User: What surface of the target does this antibody Fv cover?

Expert: It covers a basic patch of helices, strands and a loop on an HTH merR-type domain-containing protein from unclassified Candidatus Omnitrophota. All structures and binding effects here are computed, not measured, and may be mistaken.

User: These are the sequences, numbered sequentially along each chain.

Target: MVNKKLISAKAIAAQAHVSYAAINHYTDMGLLDVVARQNRVRMYDSEVVLERLMLVSKLINEGYTLRVIVKILKEKGQETA

Starting design: VH: EVQLVESGGGLVKPGGSLKLSCTASGFTFSSYDMSWVRQTPEKRLEWVAFIDGDGSYKYYPDTVKGRFTISRDNAENTLYLQMSSLKSEDTAIYYCAREYYDDIAYWGLGTTLTVSS VL: DIQMTQSPSSLSASLGGRVTITCKASQDIKLVLAWYQHKPGKGPRLLIHYASNLQPGIPSRFSGSGSGRDYSFSISNLEPEDVATYYCLQESPNLSFGAGTKLELK

In silico complex, binder last:
């Protein structure tokens, strides 16, 4: 039985208080990764995406642009994988 | 500016085959998931196929699984639906649709398939 | 699979009036429902997603509500351009459309 906790973009928006538009924009930029589909619906790793959103929010508050945040998180993801 | 134009519909006998095309313009085609949706003569809408942006994931309802194949050519900005073993129940207007993430957001003009003896 | 029961199948209303269309799902669909407008000779147009979220550029006289299995769609201040067939769509876990509601003006 698959034990990975999956969550849809619309559910993320509700749970993390982030707009659906922002979740989709972050996915386009590579800040969030789709890991599976339930039929046609994009699904995310719940733990990974919520942690990533907290880090993105922190970096925005520190004055980074989204473009820079993408670079930071791609480098961190490679290092911590 | 976004355009989706379906073509290739026509009259086919039961058991026949037909390939539909959809030409996309006004957006980066390879960045968008795509679907085919049909409208029956009774005006019911039925989803019939899904393909993701790079073509690596496809999904079909049981009603067409094994008979219909969705595909895309991202270099030519074209979506396809290959239909075989056609039945009278497949008679419909077929719409190409661009997904907006989890929503079927933009639809083409449609092309008509009639399956009749 | 989830079945959508849309009511009514047709309705007639006056300009400036208000209409309400309902969709009932066979199971809880957790707000994952959209509303579409379809006019002859054109492709359907997405009006509302996630039960109540209006698409950009859609007038606020269109609205949606509901939860669980029971969902409603309303048009207020009816205009001639609103003559169309309206569909609900359940988008997860599968795709299932309502049978449609044809709106006509008196």
């Amino acid at each position: 039985m698959v034990n990975k906790k999956l969550i849809s973009a619309k559910a993320i928006a509700a749970q993390a208080h982030v707009s659906y538009a922002a979740i989709n924009h972050y996915t386009d930029m590579g800040l969030l990764d789709v890991v599976a589909r339930q039929n046609r619906v994009r699904m995310y790793d719940s733990e990974v995406v919520l942690e990533r959103l907290m880090l993105v929010s922190k970096l925005i508050n520190e004055g980074y642009t989204l473009r820079v945040i993408v670079k930071i998180l791609k480098e961190k993801g490679q290092e911590t994988a | 500016e976004v355009q989706l134009v379906e073509s290739g519909g026509g009259l086919v006998k039961p058991g026949g085959s037909l390939k539909l095309s959809c030409t996309a313009s006004g957006f980066t085609f390879s960045s968008y998931d795509m679907s085919w949706v049909r409208q029956t003569p009774e005006k019911r809408l039925e989803w019939v196929a899904f393909i993701d942006g790079d073509g690596s994931y496809k999904y079909y309802p049981d009603t067409v699984k094994g008979r219909f194949t969705i595909s895309r050519d991202n270099a030519e900005n074209t979506l396809y639906l290959q239909m075989s073993s056609l039945k009278s129940e497949d008679t419909a207007i077929y719409y190409c649709a661009r997904e907006y993430y989890d929503d079927i957001a933009y639809w083409g003009l449609g092309t008509t398939l009639t399956v009749s003896s | 699979d989830i079945q959508m029961t849309q009511s009514p199948s047709s309705l007639s209303a006056s300009l400036g009036g208000r209409v309400t269309i309902t969709c009932k799902a066979s199971q809880d669909i957790k707000l994952v429902l959209a509303w579409y407008q379809h006019k002859p000779g054109k492709g359907p147009r997405l009006l509302i997603h996630y039960a109540s979220n209006l698409q950009p550029g859609i007038p606020s006289r269109f609205s949606g509500s509901g939860s669980g299995r029971d969902y409603s769609f309303s048009i207020s201040n009816l205009e001639p351009e609103d003559v169309a067939t309206y569909y609900c769509l359940q988008e997860s876990p599968n795709l299932s459309f309502g049978a449609g509601t044809k709106l006509e003006l008196k």

What happens with heavy aspartate 52 to glutamate, aspartate 102 to arginine and isoleucine 104 to glutamine?

Expert: Predicted binding is reduced, and the mutant has no reliable placement. Heavy Asp52 only grazes target Arg37, but heavy Asp102 hydrogen-bonds to Tyr20, Arg40 and Arg42, and heavy Ile104 rests on Arg40. Another arginine here may be repelled. Throughout, residues without a heavy or light label are the target's.

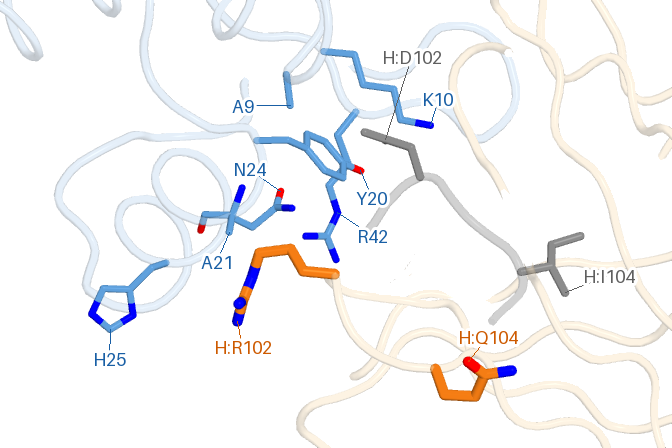
Heavy aspartate 102 to arginine and isoleucine 104 to glutamine, overlaid on the earlier pose near Tyr20 and Arg42, with old side chains gray, new ones orange and target residues blue. Here and below, any dashes link polar atoms that lie close in one sampled model; a bond that most other predictions lack is treated as absent in the text.

User: And heavy aspartate 52 to serine, heavy aspartate 102 to phenylalanine and light leucine 95 to valine?

Expert: The calculation disfavors them and leaves the pose uncertain. Phenylalanine cannot make heavy Asp102's side-chain hydrogen bonds, though the shortening of light Leu95, which touches Arg40, clouds the cause.

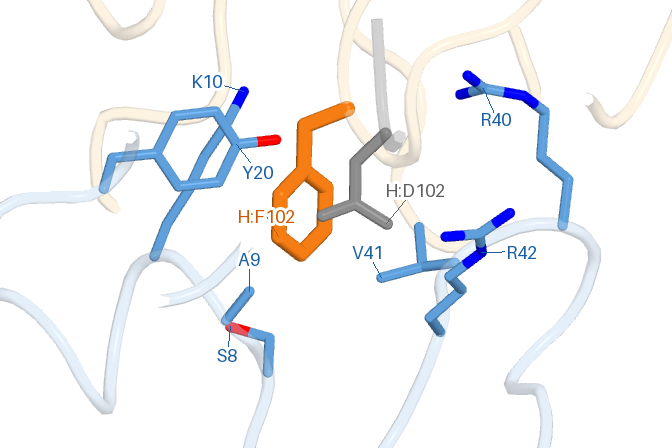
Heavy aspartate 102 to phenylalanine, overlaid on the earlier pose near Tyr20 and Arg42.

User: What about heavy tyrosine 57 to histidine, light serine 92 to methionine and light leucine 95 to glutamate?

Expert: Predicted binding is essentially unchanged, so the start remains the running best. Light Glu95 forms a salt bridge with Arg40, perhaps offsetting the loss of heavy Tyr57's hold on Arg37 and Asn39. Light Met92 finds no lasting partner.

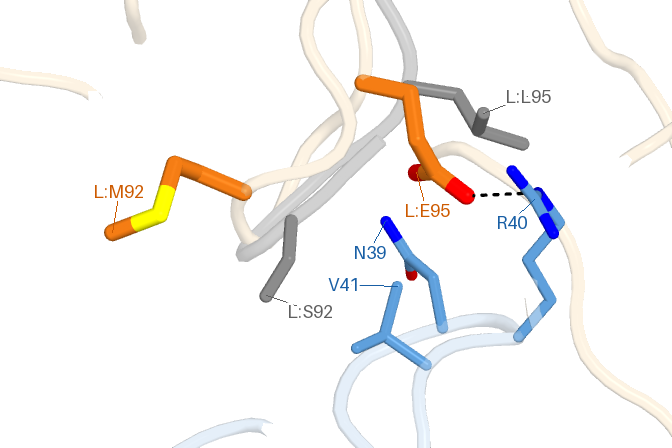
Light leucine 95 to glutamate and serine 92 to methionine near Arg40 and Val41, with the old binder overlaid on the new pose.

User: Heavy tyrosine 101 to phenylalanine, heavy aspartate 103 to glutamate and light serine 92 to glycine?

Expert: This mutant is disfavored, with no dependable pose. Phenylalanine lacks the hydroxyl that heavy Tyr101 can offer Asp28, and lengthening heavy Asp103 may disturb its salt bridge with Lys10.

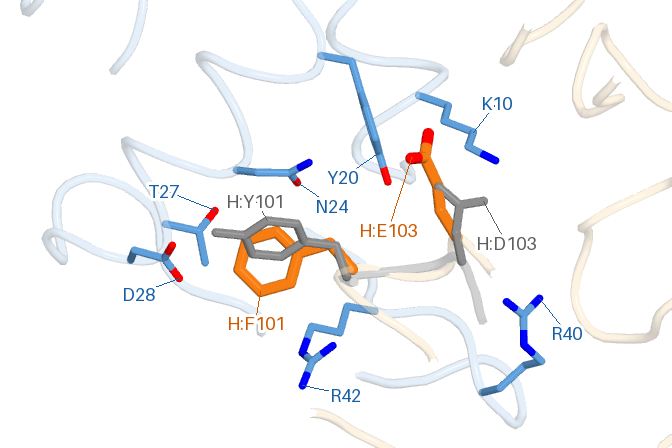
Heavy tyrosine 101 to phenylalanine and aspartate 103 to glutamate, near Asp28 and Lys10.

User: Heavy tyrosine 57 to lysine, heavy tyrosine 101 to asparagine and light leucine 95 to phenylalanine?

Expert: Predicted binding is reduced, and the docking is unsettled. Two rings disappear, one lying against Arg37 and Asn39, the other against Asn24, Asp28 and Arg42. Added bulk beside Arg40 could also contribute.

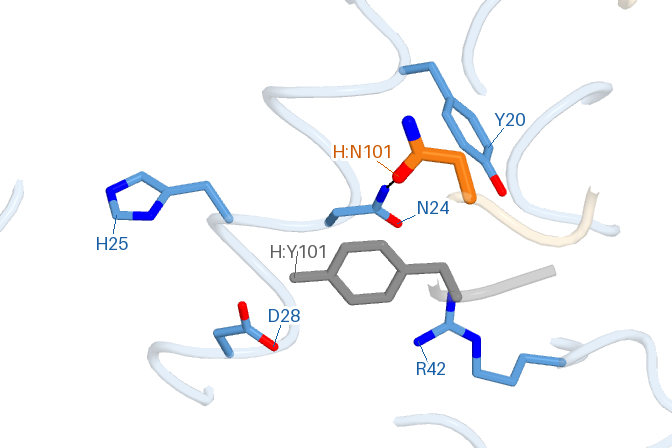
Heavy tyrosine 101 to asparagine, near Asn24, Asp28 and Arg42.

User: How about heavy tyrosine 59 to glycine, light tyrosine 50 to leucine and light serine 92 to leucine?

Expert: Predicted binding is greatly improved, making this the running best. Light Leu92 nestles against Gln38, Val41 and Met43, where serine only brushed Val41. Light Leu50 keeps Lys10 and adds Tyr20. Heavy Gly59 gives up a hydrogen bond to Asn39, while heavy Trp47 now touches that residue and light Glu91 pairs with Arg40. Better nonpolar fit is plausible, but the three substitutions share the credit.

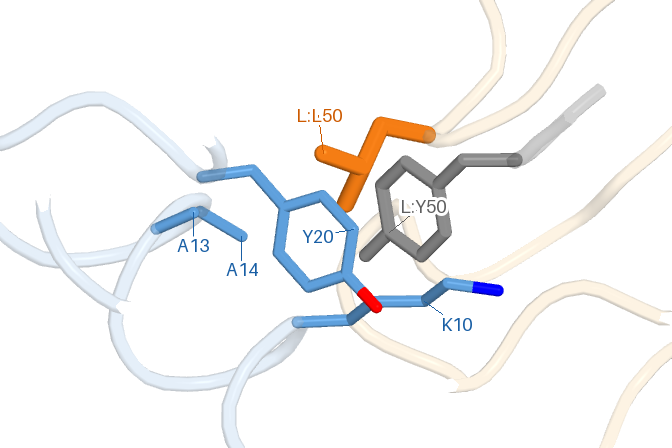
Light tyrosine 50 to leucine, near Lys10 and Tyr20.

User: Heavy aspartate 33 to threonine, alone?

Expert: The calculation strongly disfavors it and cannot place the binder with confidence. Neutral threonine cannot replace the salt bridge to Arg37, which suggests that this charge pair is an anchor.

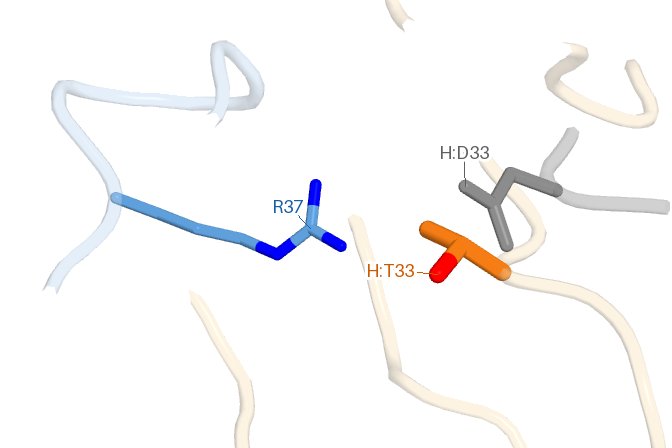
Heavy aspartate 33 to threonine, beside Arg37.

User: Heavy isoleucine 104 to valine?

Expert: Predicted binding is sharply reduced. One carbon shorter, valine hardly reaches Arg40, and light Leu92 loses Gln38 and Met43. Isoleucine's fit seems to support the wider interface.

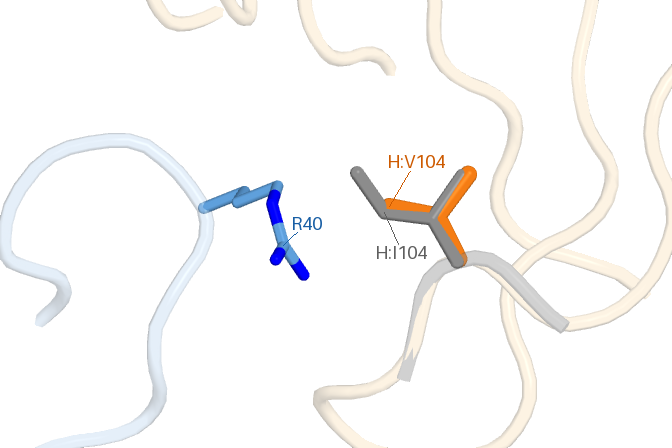
Heavy isoleucine 104 to valine, beside Arg40.

User: Heavy isoleucine 104 to leucine, with light leucine 50 to tyrosine?

Expert: The pair is strongly disfavored, and no clear pose emerges. Leucine branches differently and may fit Arg40 poorly, but the tyrosine restored near Lys10 and Tyr20 could also be responsible.

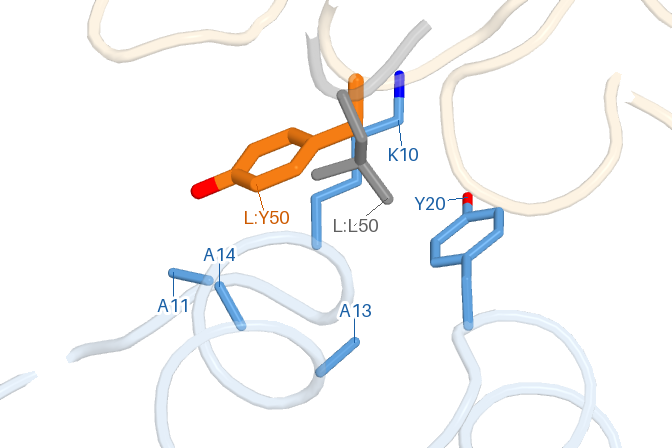
Light leucine 50 to tyrosine, near Lys10 and Tyr20.

User: Heavy aspartate 52 to glutamine?

Expert: Predicted binding is improved, and this becomes the running best. Aspartate has no stable contact, whereas the longer glutamine hydrogen-bonds to Arg37, so reach probably helps. Tyr20 also trades its hydrogen bonds with heavy Asp102 for one with heavy Tyr101's backbone.

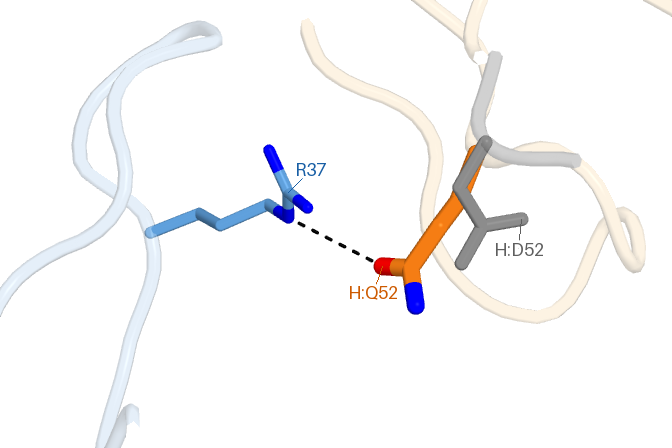
Heavy aspartate 52 to glutamine, beside Arg37.

User: Heavy aspartate 102 to tyrosine?

Expert: A large reduction in binding is predicted, without a trustworthy pose. In the running best, this aspartate forms a salt bridge with Arg42 and hydrogen-bonds to its backbone. A bulky neutral ring likely suits neither the space nor the charge.

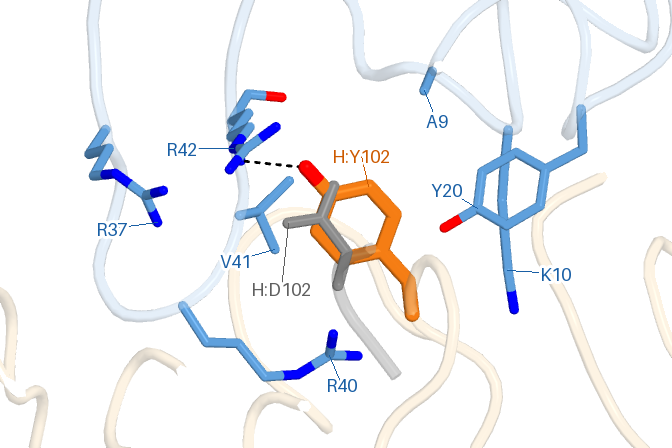
Heavy aspartate 102 to tyrosine, near Val41 and Arg42.

User: Heavy phenylalanine 50 to leucine, tyrosine 57 to leucine and glutamate 99 to tyrosine?

Expert: These are strongly disfavored, leaving the binder's position unresolved. They remove two rings lying on Arg37 and a salt bridge to Arg40, and any of those losses may matter.

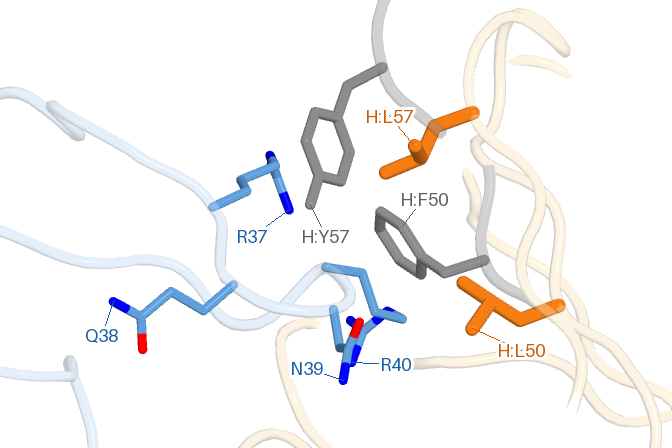
Heavy phenylalanine 50 to leucine and tyrosine 57 to leucine, near Arg37, Asn39 and Arg40.

User: Heavy tyrosine 57 to aspartate, with light leucine 50 to tyrosine?

Expert: Predicted binding is much reduced. Despite its charge, heavy Asp57 only skims Arg37 and loses the hydrogen bond to Asn39's backbone. Light Tyr50 keeps Lys10 and Tyr20, but light Leu31 leaves Ala14. Neither substitution can be blamed alone.

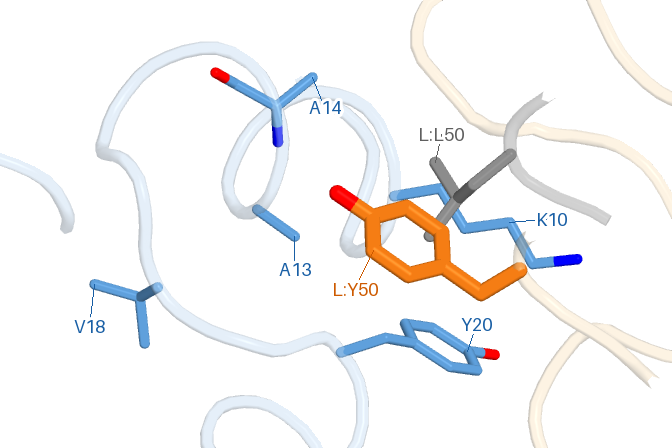
Light leucine 50 to tyrosine, near Lys10, Ala14 and Tyr20.

User: Light lysine 30 to glutamate and leucine 95 to valine?

Expert: The calculation favors this mutant, which carries forward as the running best. Light Glu30 hydrogen-bonds to Gln15, which lysine scarcely touched, and light Val95 still meets Arg40. The new bond and a charge suited to a basic surface may explain it, though neither substitution is isolated.

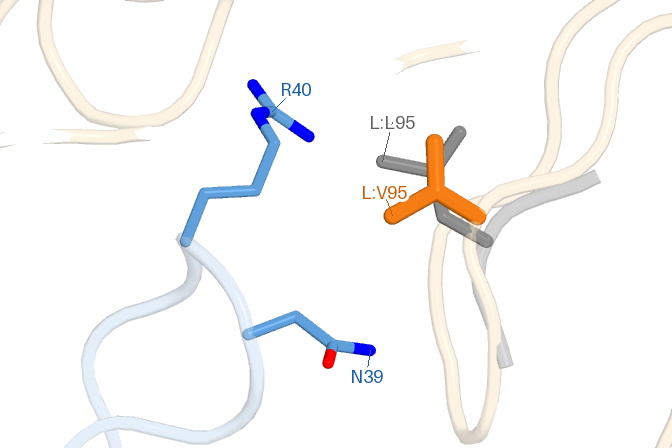
Light leucine 95 to valine, near Asn39 and Arg40.

User: Heavy phenylalanine 50 to glutamate, heavy glutamate 99 to isoleucine and light leucine 92 to tyrosine?

Expert: Predicted binding is greatly reduced. The salt bridge to Arg40 moves from heavy position 99 to 50, and light Tyr92 adds a hydrogen bond to Gln38. However, Arg37 loses heavy Phe50, Gln52 and Tyr57 as partners, which may outweigh the gains.

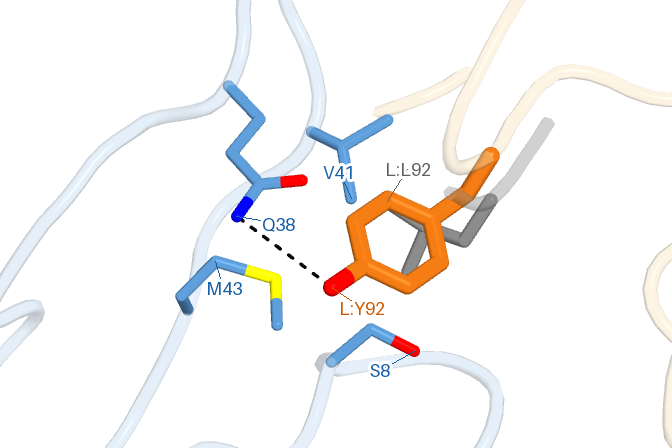
Light leucine 92 to tyrosine, near Gln38, Val41 and Met43.

User: Heavy tyrosine 101 to leucine, heavy aspartate 102 to leucine and light glutamate 30 to arginine?

Expert: The calculation strongly disfavors them and yields no convincing pose. Leucines cannot supply the hydrogen bond to Asp28 or the salt bridges heavy Asp102 now makes with Arg37 and Arg42. The glutamate bonded to Gln15 goes too.

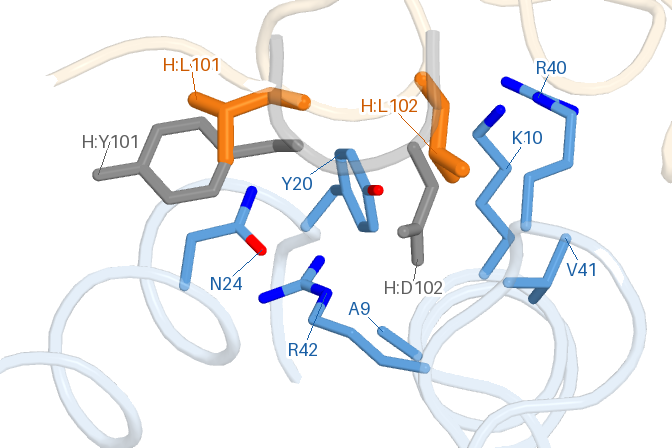
Heavy tyrosine 101 to leucine and aspartate 102 to leucine, overlaid on the earlier pose near Asn24 and Arg42.

User: Which design is best overall?

Expert: The one combining heavy Gln52 and Gly59 with light Glu30, Leu50, Leu92 and Val95. Its predicted binding is greatly improved over the start, with a confidently modelled interface.

Final design: VH: EVQLVESGGGLVKPGGSLKLSCTASGFTFSSYDMSWVRQTPEKRLEWVAFIQGDGSYKGYPDTVKGRFTISRDNAENTLYLQMSSLKSEDTAIYYCAREYYDDIAYWGLGTTLTVSS VL: DIQMTQSPSSLSASLGGRVTITCKASQDIELVLAWYQHKPGKGPRLLIHLASNLQPGIPSRFSGSGSGRDYSFSISNLEPEDVATYYCLQELPNVSFGAGTKLELK

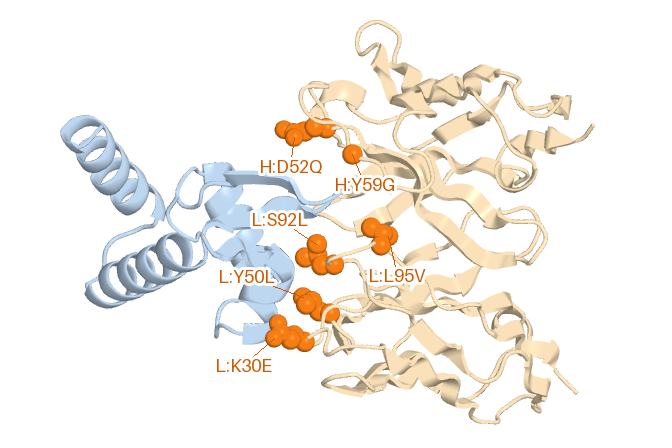
The final complex, with the target pale blue, the binder pale orange and side chains that differ from the start as orange spheres.

User: So what does this target want from a binder?

Expert: The predictions favor acids facing its basic residues: heavy Asp33 at Arg37, heavy Asp102 at Arg37 and Arg42, heavy Glu99 and light Glu91 at Arg40, and heavy Asp103 at Lys10. Around them, they favor rings at heavy 50, 57 and 101, isoleucine at heavy 104, leucines at light 50 and 92, and hydrogen-bonding reach at heavy 52 and light 30.

Single substitutions give the firmest evidence, supporting heavy Asp33, Gln52, Asp102 and Ile104; the rest is inferred from combinations and contacts. The predictions argue against neutralizing heavy 33 or 102, shortening heavy 104, or trading the rings around Arg37 for acids.